# Side-chain swaps in a nanobody against Pcc1

The nanobody covered a surface of the rosid transcription factor Pcc1 made of a beta strand, the loop after it and a largely hydrophobic helix face alongside. Structures and binding changes alike came from prediction, not measurement.

Target sequence: MATPPQWEFSCDMEMYFGSEENASIVYAALAVDKELQPDKVKRLMTVSDGKLSVHFEATEARFLRASFSAFVDVLTLATKTIEEFGQVMKL

Starting nanobody: EVQLVESGGGLVQPGGSLRLSCAASRFPFQFILMYWVRQAPGKGLEWVSEISHDGNDKKYPDSVKGRFTISRDNAKNTLYLQMNSLRPEDTAVYYCAARLRVSSSYDDFAGYYRGQGTLVTVSS

This is the structural model for those sequences.
């Protein structure tokens, strides 16, 4: 019998957006993305005290790297879009 | 992929000054706490400085306080370390590091992602 999947690879980061409101806006923009391979990668996000905490786990390092890279791409686009159209969020 | 690239190292005489730079790309630089760390020959990693995401909070250990200044330019995704009154014991490879924990961790530097480093040699 194969062993259960092991979540050996993980990454945690905290990102600061200056206010709870800004962090919540960024959270909402990121939360629309679905995890494409939930049996290989997990992503957990929380907002607290003006920061966004993100945790990734993966069964293999390559899935962790791919998920982190995709997350950074989406975050970059989301924050540029919000900055371009909103004066509420100063980044 | 995360990419951090240090530059500005070199040979300098005791009492001299040097300015290190760290360029970040494909990285959410403006939102993350950043660090400088160093590794002297035959030694472990030593924390050198920390700066908050917005640049308003800066921290230093006693060994460099008053001589080193960390700063950042979020518009250019660049971190800096101004080093003044350099001493031979400051000789080390200097690394730019992000507060990013990867895999399991044993200490305060857990999850840091860092570049390849830049060598600073302080010698007569």
């Amino acid at each position: 019998m194969a062993t259960p999947p092991q979540w050996e690879f993980s990454c945690d980061m905290e990102m600061y957006f200056g206010s709870e409101e800004n962090a919540s806006i960024v959270y909402a923009a990121l939360a629309v993305d679905k995890e494409l391979q939930p049996d290989k990668v997990k992503r957990l996000m929380t907002v607290s005290d003006g920061k966004l905490s993100v945790h990734f786990e993966a069964t293999e390092a390559r899935f962790l790297r791919a998920s982190f890279s995709a997350f950074v791409d989406v975050l970059t686009l989301a924050t540029k879009t919000i900055e371009e159209f909103g004066q509420v969020m100063k980044l | 992929e995360v990419q951090l690239v240090e530059s500005g190292g070199g040979l300098v005489q005791p009492g001299g000054s040097l300015r290190l730079s760290c360029a970040a790309s494909r990285f959410p630089f403006q939102f993350i706490l950043m660090y400088w760390v160093r590794q002297a020959p035959g030694k472990g990693l030593e924390w050198v400085s920390e700066i908050s995401h917005d640049g308003n909070d800066k921290k230093y250990p006693d060994s460099v306080k008053g001589r080193f200044t960390i700063s950042r330019d979020n518009a250019k995704n660049t971190l800096y370390l101004q080093m003044n009154s350099l001493r031979p014991e400051d000789t080390a490879v200097y690394y730019c590091a992000a507060r990013l924990r990867v895999s399991s961790s044993y200490d305060d530097f857990a999850g840091y992602y860092r570049g390849q480093g830049t060598l600073v040699t302080v010698s007569s």

Numbering runs sequentially along each chain and follows no antibody scheme. Every swap was in the nanobody, whose binding loops are CDR1, CDR2 and CDR3.

## Mutant 1

The swaps were phenylalanine 31 to tryptophan and leucine 100 to isoleucine. In CDR1, Phe31 lay against target Met15, Phe17, Leu75, Thr79 and Leu91 and shared a backbone hydrogen bond with target Tyr16. In CDR3, Leu100 touched target Cys11, Met13 and Phe68.

When the pair was modeled, the complex was essentially unaffected, so the start remained the running best. Trp31 traded target Leu91 for packing on Tyr16, and Ile100 lost target Cys11. Similar hydrophobic coverage probably explained the tie.

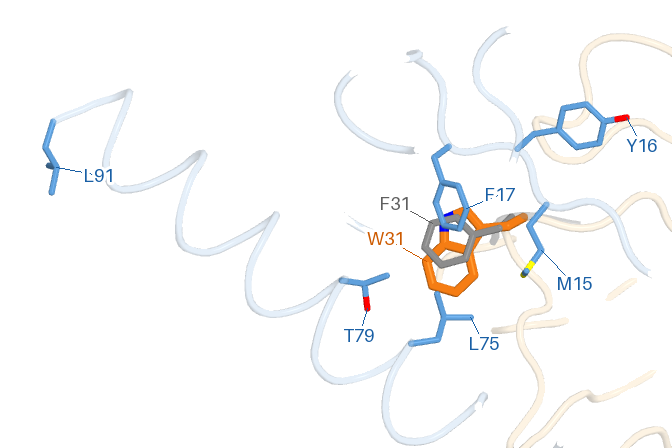
Phenylalanine 31 to tryptophan, with the old side chain gray, the new one orange and target residues, including Met15 and Phe17, blue. In every panel, a dashed line is a polar contact in that particular model; a bond that most other predictions lack is treated as absent in the text.

## Mutant 2

This mutant changed glutamine 30 to methionine, phenylalanine 31 to valine, leucine 33 to glutamine and valine 102 to asparagine. Phe31 had filled its hydrophobic pocket and Leu33 had leaned on target Tyr16, while the other two only grazed the target.

Here the swaps lowered predicted binding. Met30 reached target Glu83, but Val31 lost target Leu75, Thr79 and Leu91, and Gln33 and Asn102 made little or no contact. An underfilled pocket may have contributed.

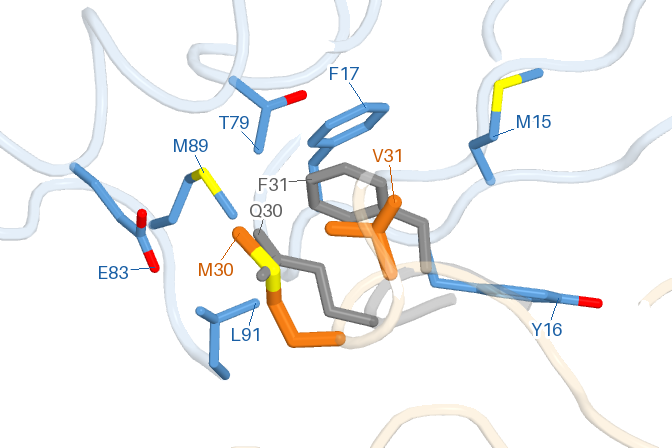
Phenylalanine 31 to valine and glutamine 30 to methionine, near target Met15, Phe17 and Glu83.

## Mutant 3

The swaps were phenylalanine 31 to tyrosine, isoleucine 32 to phenylalanine, leucine 100 to asparagine and arginine 101 to asparagine. Besides the hydrophobic contacts of Phe31 and Leu100, Ile32 had touched target Met15, and Arg101 had paired backbones with target Asp12.

These swaps, applied together, yielded a far looser predicted binder, with no reliable placement on the target. Polar asparagine at 100 plausibly suited its greasy surroundings poorly, though it was not tested alone.

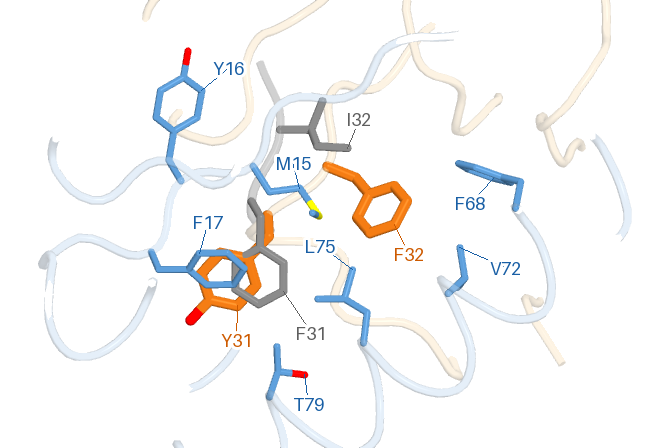
Phenylalanine 31 to tyrosine and isoleucine 32 to phenylalanine, near target Met15, Phe17 and Phe68.

## Mutant 4

Two CDR3 residues changed, tyrosine 106 to serine and tyrosine 113 to leucine. Neither had touched the target consistently.

Bearing these substitutions, the binder was predicted to bind more strongly and became the running best. Neither new residue made lasting contact, so the contacts did not explain the gain.

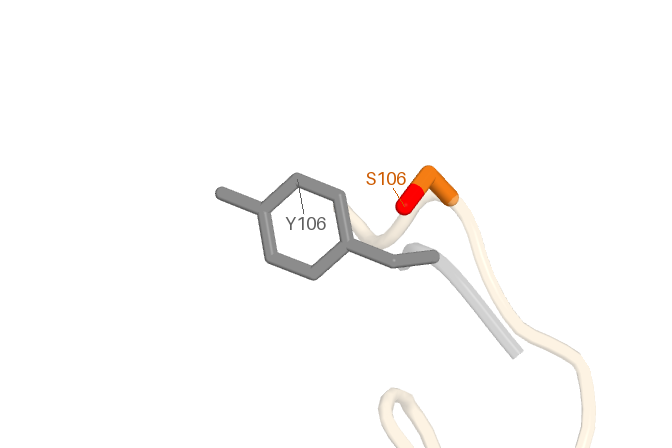
Tyrosine 106 to serine, with no target residue near enough to draw.

## Mutant 5

This mutant combined phenylalanine 31 to methionine with serine 104 to threonine. Phe31 had occupied its pocket, and Ser104 had brushed target Ser10.

Relative to the running best, the pair made the modeled interaction weaker. Met31 lost target Leu75 and Leu91, binder Ile32 lost target Met15, and Thr104 only skimmed target Glu8 and Phe9. A flexible chain probably filled the pocket less well than a ring.

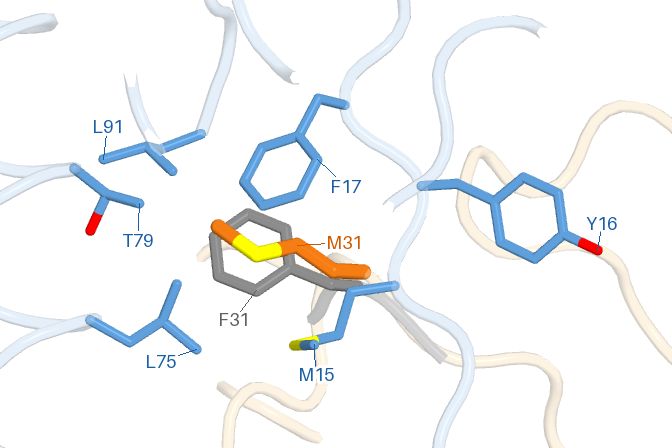
Phenylalanine 31 to methionine, among target Met15, Phe17, Leu75 and Leu91.

## Mutant 6

The swaps were isoleucine 32 to asparagine, leucine 100 to isoleucine, arginine 101 to valine and valine 102 to histidine. The old residues had lined the target strand between Ser10 and Met15.

When these were modeled, the complex was greatly destabilized and no trustworthy arrangement emerged. Ile100 had been tolerated in mutant 1, so suspicion fell on the others, including polar Asn32 beside target Met15.

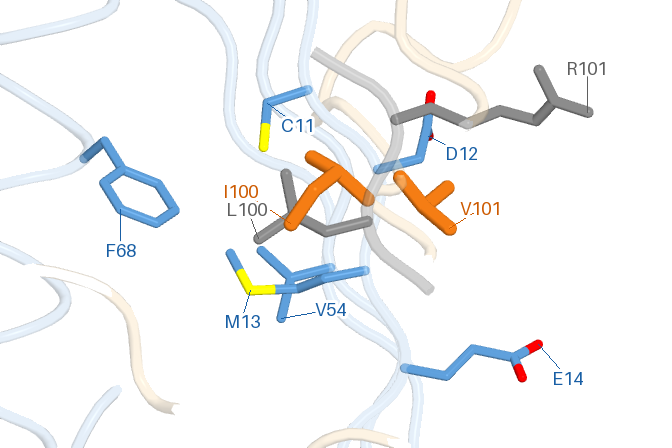
Leucine 100 to isoleucine and arginine 101 to valine, overlaid on the earlier pose near target Asp12, Met13 and Phe68.

## Mutant 7

This mutant changed phenylalanine 31 to arginine, in the pocket, and serine 103 to glycine. Ser103 had shared a backbone hydrogen bond with target Ser10.

Here the swaps sharply lowered predicted binding and left the binder's position uncertain. A charge in the hydrophobic pocket, a floppier CDR3 backbone or both could have been responsible.

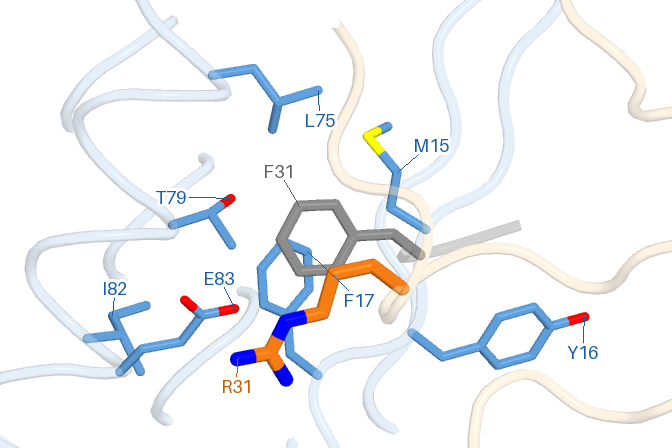
Phenylalanine 31 to arginine, near target Phe17, Leu75 and Glu83.

## Mutant 8

The swaps were proline 28 to alanine and arginine 101 to glycine. Pro28 had rested on target Met15 and Leu75, and Arg101 had bonded to the backbone of target Asp12.

The pair yielded a much looser predicted binder, without dependable contacts to inspect. Both swaps added backbone freedom, which may have made the loops costlier to hold in place.

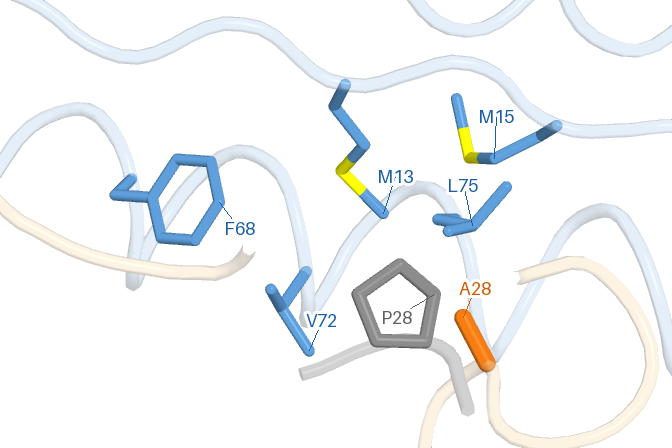
Proline 28 to alanine, near target Met15, Val72 and Leu75.

## Mutant 9

Proline 28 to alanine and arginine 101 to glycine recurred, joined by isoleucine 32 to glycine and valine 102 to leucine. Ile32 had touched target Met15, and Val102 had grazed target Ser10 and Cys11.

Bearing all four, the binder was predicted to bind far less strongly than the running best. It again could not be placed reliably, consistent with slack loops and lost packing.

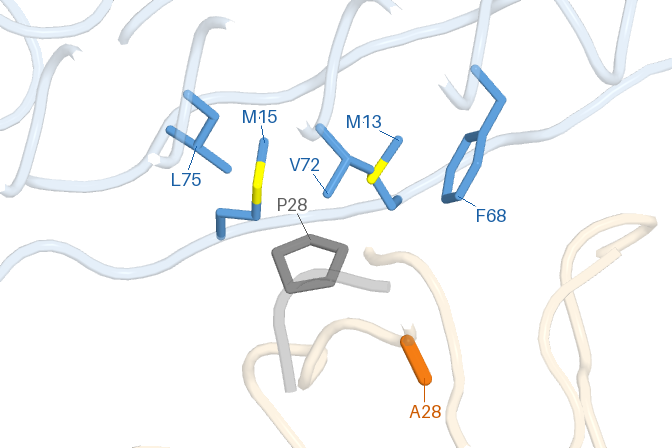
Proline 28 to alanine, overlaid on the earlier pose near target Met15 and Leu75.

## Mutant 10

The swaps were arginine 26 to lysine, phenylalanine 31 to tyrosine, arginine 99 to lysine and leucine 100 to phenylalanine. Arg26 had skimmed the target helix, Arg99 had formed a salt bridge with target Glu14, and the other two had supplied hydrophobic packing.

Relative to the running best, these made the computed interaction weaker. Lys99 lost the salt bridge, and Phe100 traded target Cys11 for Phe68. Tyr31 hydrogen-bonded to target Glu83 but left Met15, Leu75 and Leu91, perhaps because its hydroxyl drew the ring toward a polar partner.

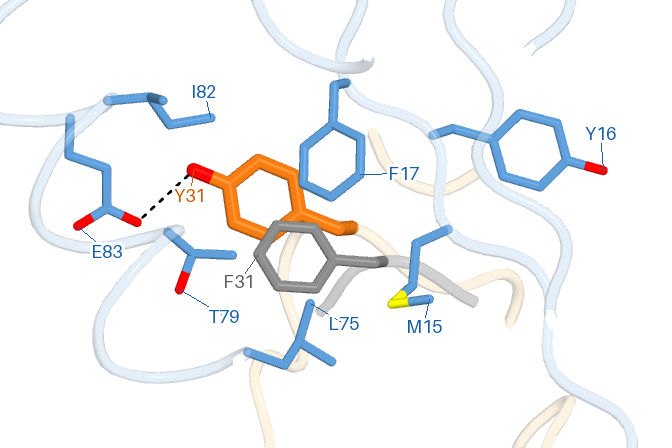
Phenylalanine 31 to tyrosine, near target Phe17, Thr79 and Glu83.

## Mutant 11

This mutant changed phenylalanine 31 to tryptophan, isoleucine 32 to leucine, leucine 100 to valine and serine 104 to tyrosine. Phe31 and Ile32 had shared target Met15, Leu100 had covered target Cys11 and Met13, and Ser104 had made little contact.

When the set was modeled, the complex was destabilized. Tyr104 reached target Phe9 and Leu64, but Val100 lost target Cys11, and binder Arg99 lost its salt bridge. Those losses may have outweighed the added packing.

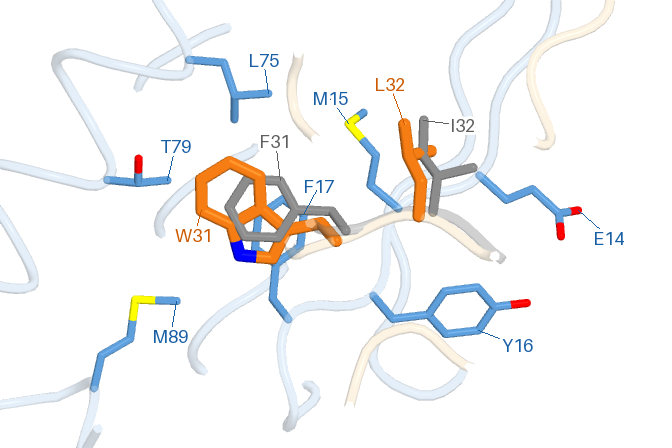
Phenylalanine 31 to tryptophan and isoleucine 32 to leucine, near target Glu14, Met15 and Phe17.

## Mutant 12

The swaps were histidine 53 to phenylalanine and arginine 101 to tyrosine. His53, in CDR2, had lain against target Tyr16, and Arg101 had paired with target Asp12.

Here the swaps raised predicted binding, giving a new running best. Phe53 covered target Gly18 as well as Tyr16, Tyr101 kept the backbone bond, and binder Ser106 settled against target Glu8. The broader packing may have helped, though neither swap was isolated.

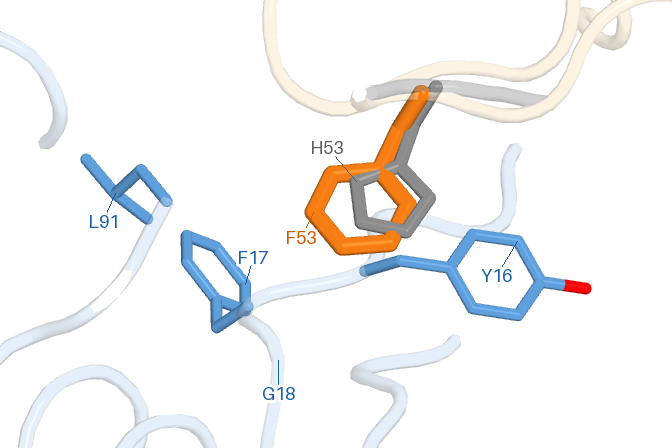
Histidine 53 to phenylalanine, near target Tyr16 and Gly18.

## Mutant 13

This mutant combined isoleucine 32 to alanine with serine 106 to tyrosine. Ile32 had touched target Met15, and Ser106 had hydrogen-bonded to target Glu8.

Applied to this binder, the swaps yielded a far looser predicted complex of uncertain geometry. The starting design had docked with Tyr106, so trimming Ile32 seemed the likelier cause, although losing the serine's bond could also have mattered.

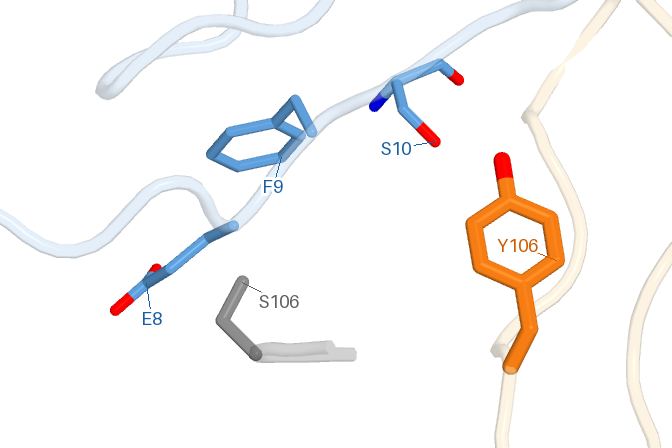
Serine 106 to tyrosine, overlaid on the earlier pose near target Glu8, Phe9 and Ser10.

## Mutant 14

The swaps were proline 28 to glutamine and serine 104 to tyrosine. Pro28 had contacted target Met15 and Leu75, and Ser104 had rested on target Phe9.

Bearing both, the binder was expected to bind much less strongly, and its placement was unresolved. Mutant 11 had still docked with Tyr104, which pointed tentatively to the loss of the rigid, nonpolar proline.

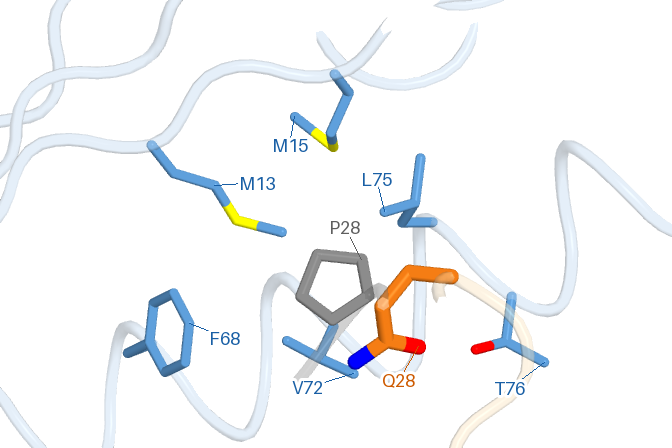
Proline 28 to glutamine, near target Met15, Val72 and Leu75.

## Mutant 15

This mutant changed arginine 26 to leucine, leucine 100 to tyrosine, valine 102 to leucine and serine 106 to arginine. Leu100 had touched target Cys11, Met13 and Phe68, Ser106 had held target Glu8, and the others had made glancing contacts.

Relative to the running best, the swaps made the predicted interaction far weaker. Tyr100 kept the leucine's partners, but Arg106 lost target Glu8, binder Val2 and Phe27 left target Phe68, and binder Pro28 left target Met15. The bulkier tyrosine may have displaced its neighbors.

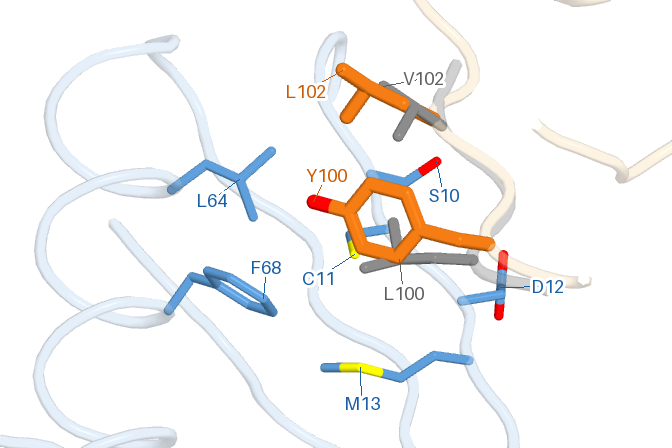
Leucine 100 to tyrosine and valine 102 to leucine, near target Cys11, Met13 and Phe68.

## Mutant 16

The swaps were phenylalanine 53 to histidine and tyrosine 101 to arginine, reversing mutant 12, plus valine 102 to phenylalanine and tyrosine 112 to aspartate. Phe53 had covered target Tyr16 and Gly18, Tyr101 had paired with target Asp12, Val102 had grazed target Ser10 and Cys11, and Tyr112 had lacked a regular partner.

When these were modeled, the complex was stabilized, and the mutant became the running best. Phe102 packed against target Cys11 and Phe68, plausibly outweighing lost packing around target Tyr16, Gly18 and Glu8. Asp112 made no lasting contact, but could have contributed indirectly.

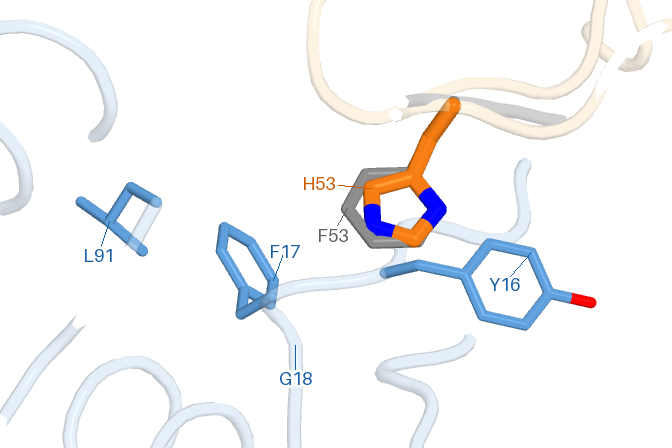
Phenylalanine 53 to histidine, near target Tyr16 and Gly18.

## The final design

Mutant 16 was the overall best, with a confidently modeled interface and far better predicted binding than the start. It carried valine 102 to phenylalanine, tyrosine 106 to serine, tyrosine 112 to aspartate and tyrosine 113 to leucine.

Final nanobody: EVQLVESGGGLVQPGGSLRLSCAASRFPFQFILMYWVRQAPGKGLEWVSEISHDGNDKKYPDSVKGRFTISRDNAKNTLYLQMNSLRPEDTAVYYCAARLRFSSSSDDFAGDLRGQGTLVTVSS

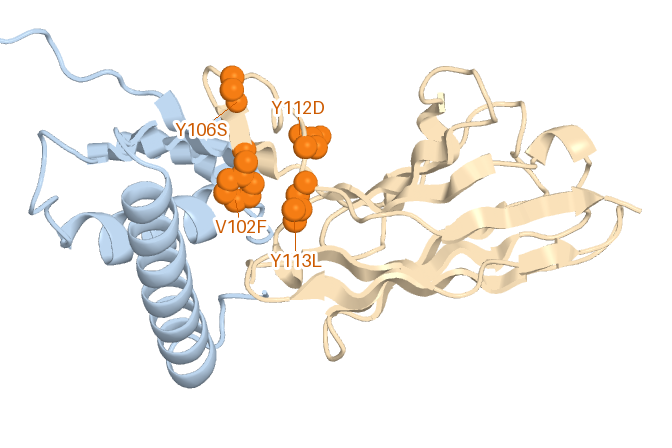
The final complex, with the target pale blue, the binder pale orange and side chains that differ from the start as orange spheres.

## What Pcc1 wants from a binder

The predictions favored a CDR3 running along the target strand, with backbone bonds from binder Arg101, Ser103 and Ser105 to target Asp12, Ser10 and Glu8. Arginine or tyrosine served at 101. Beside it, they favored leucine or isoleucine at 100 and phenylalanine at 102 over target Cys11, Met13 and Phe68, with binder Val2 and Phe27 also meeting target Phe68.

In CDR1, they favored proline at 28, a nonpolar aromatic ring at 31 and isoleucine at 32, all gathered around target Met15. In CDR2, a ring at 53 lay against target Tyr16.

They disfavored mutants with glycine in the paired strand, replacements for Pro28, small or polar residues at 32, or small, flexible or polar residues at 31. Because every mutant combined swaps, these single-position preferences remained inferences.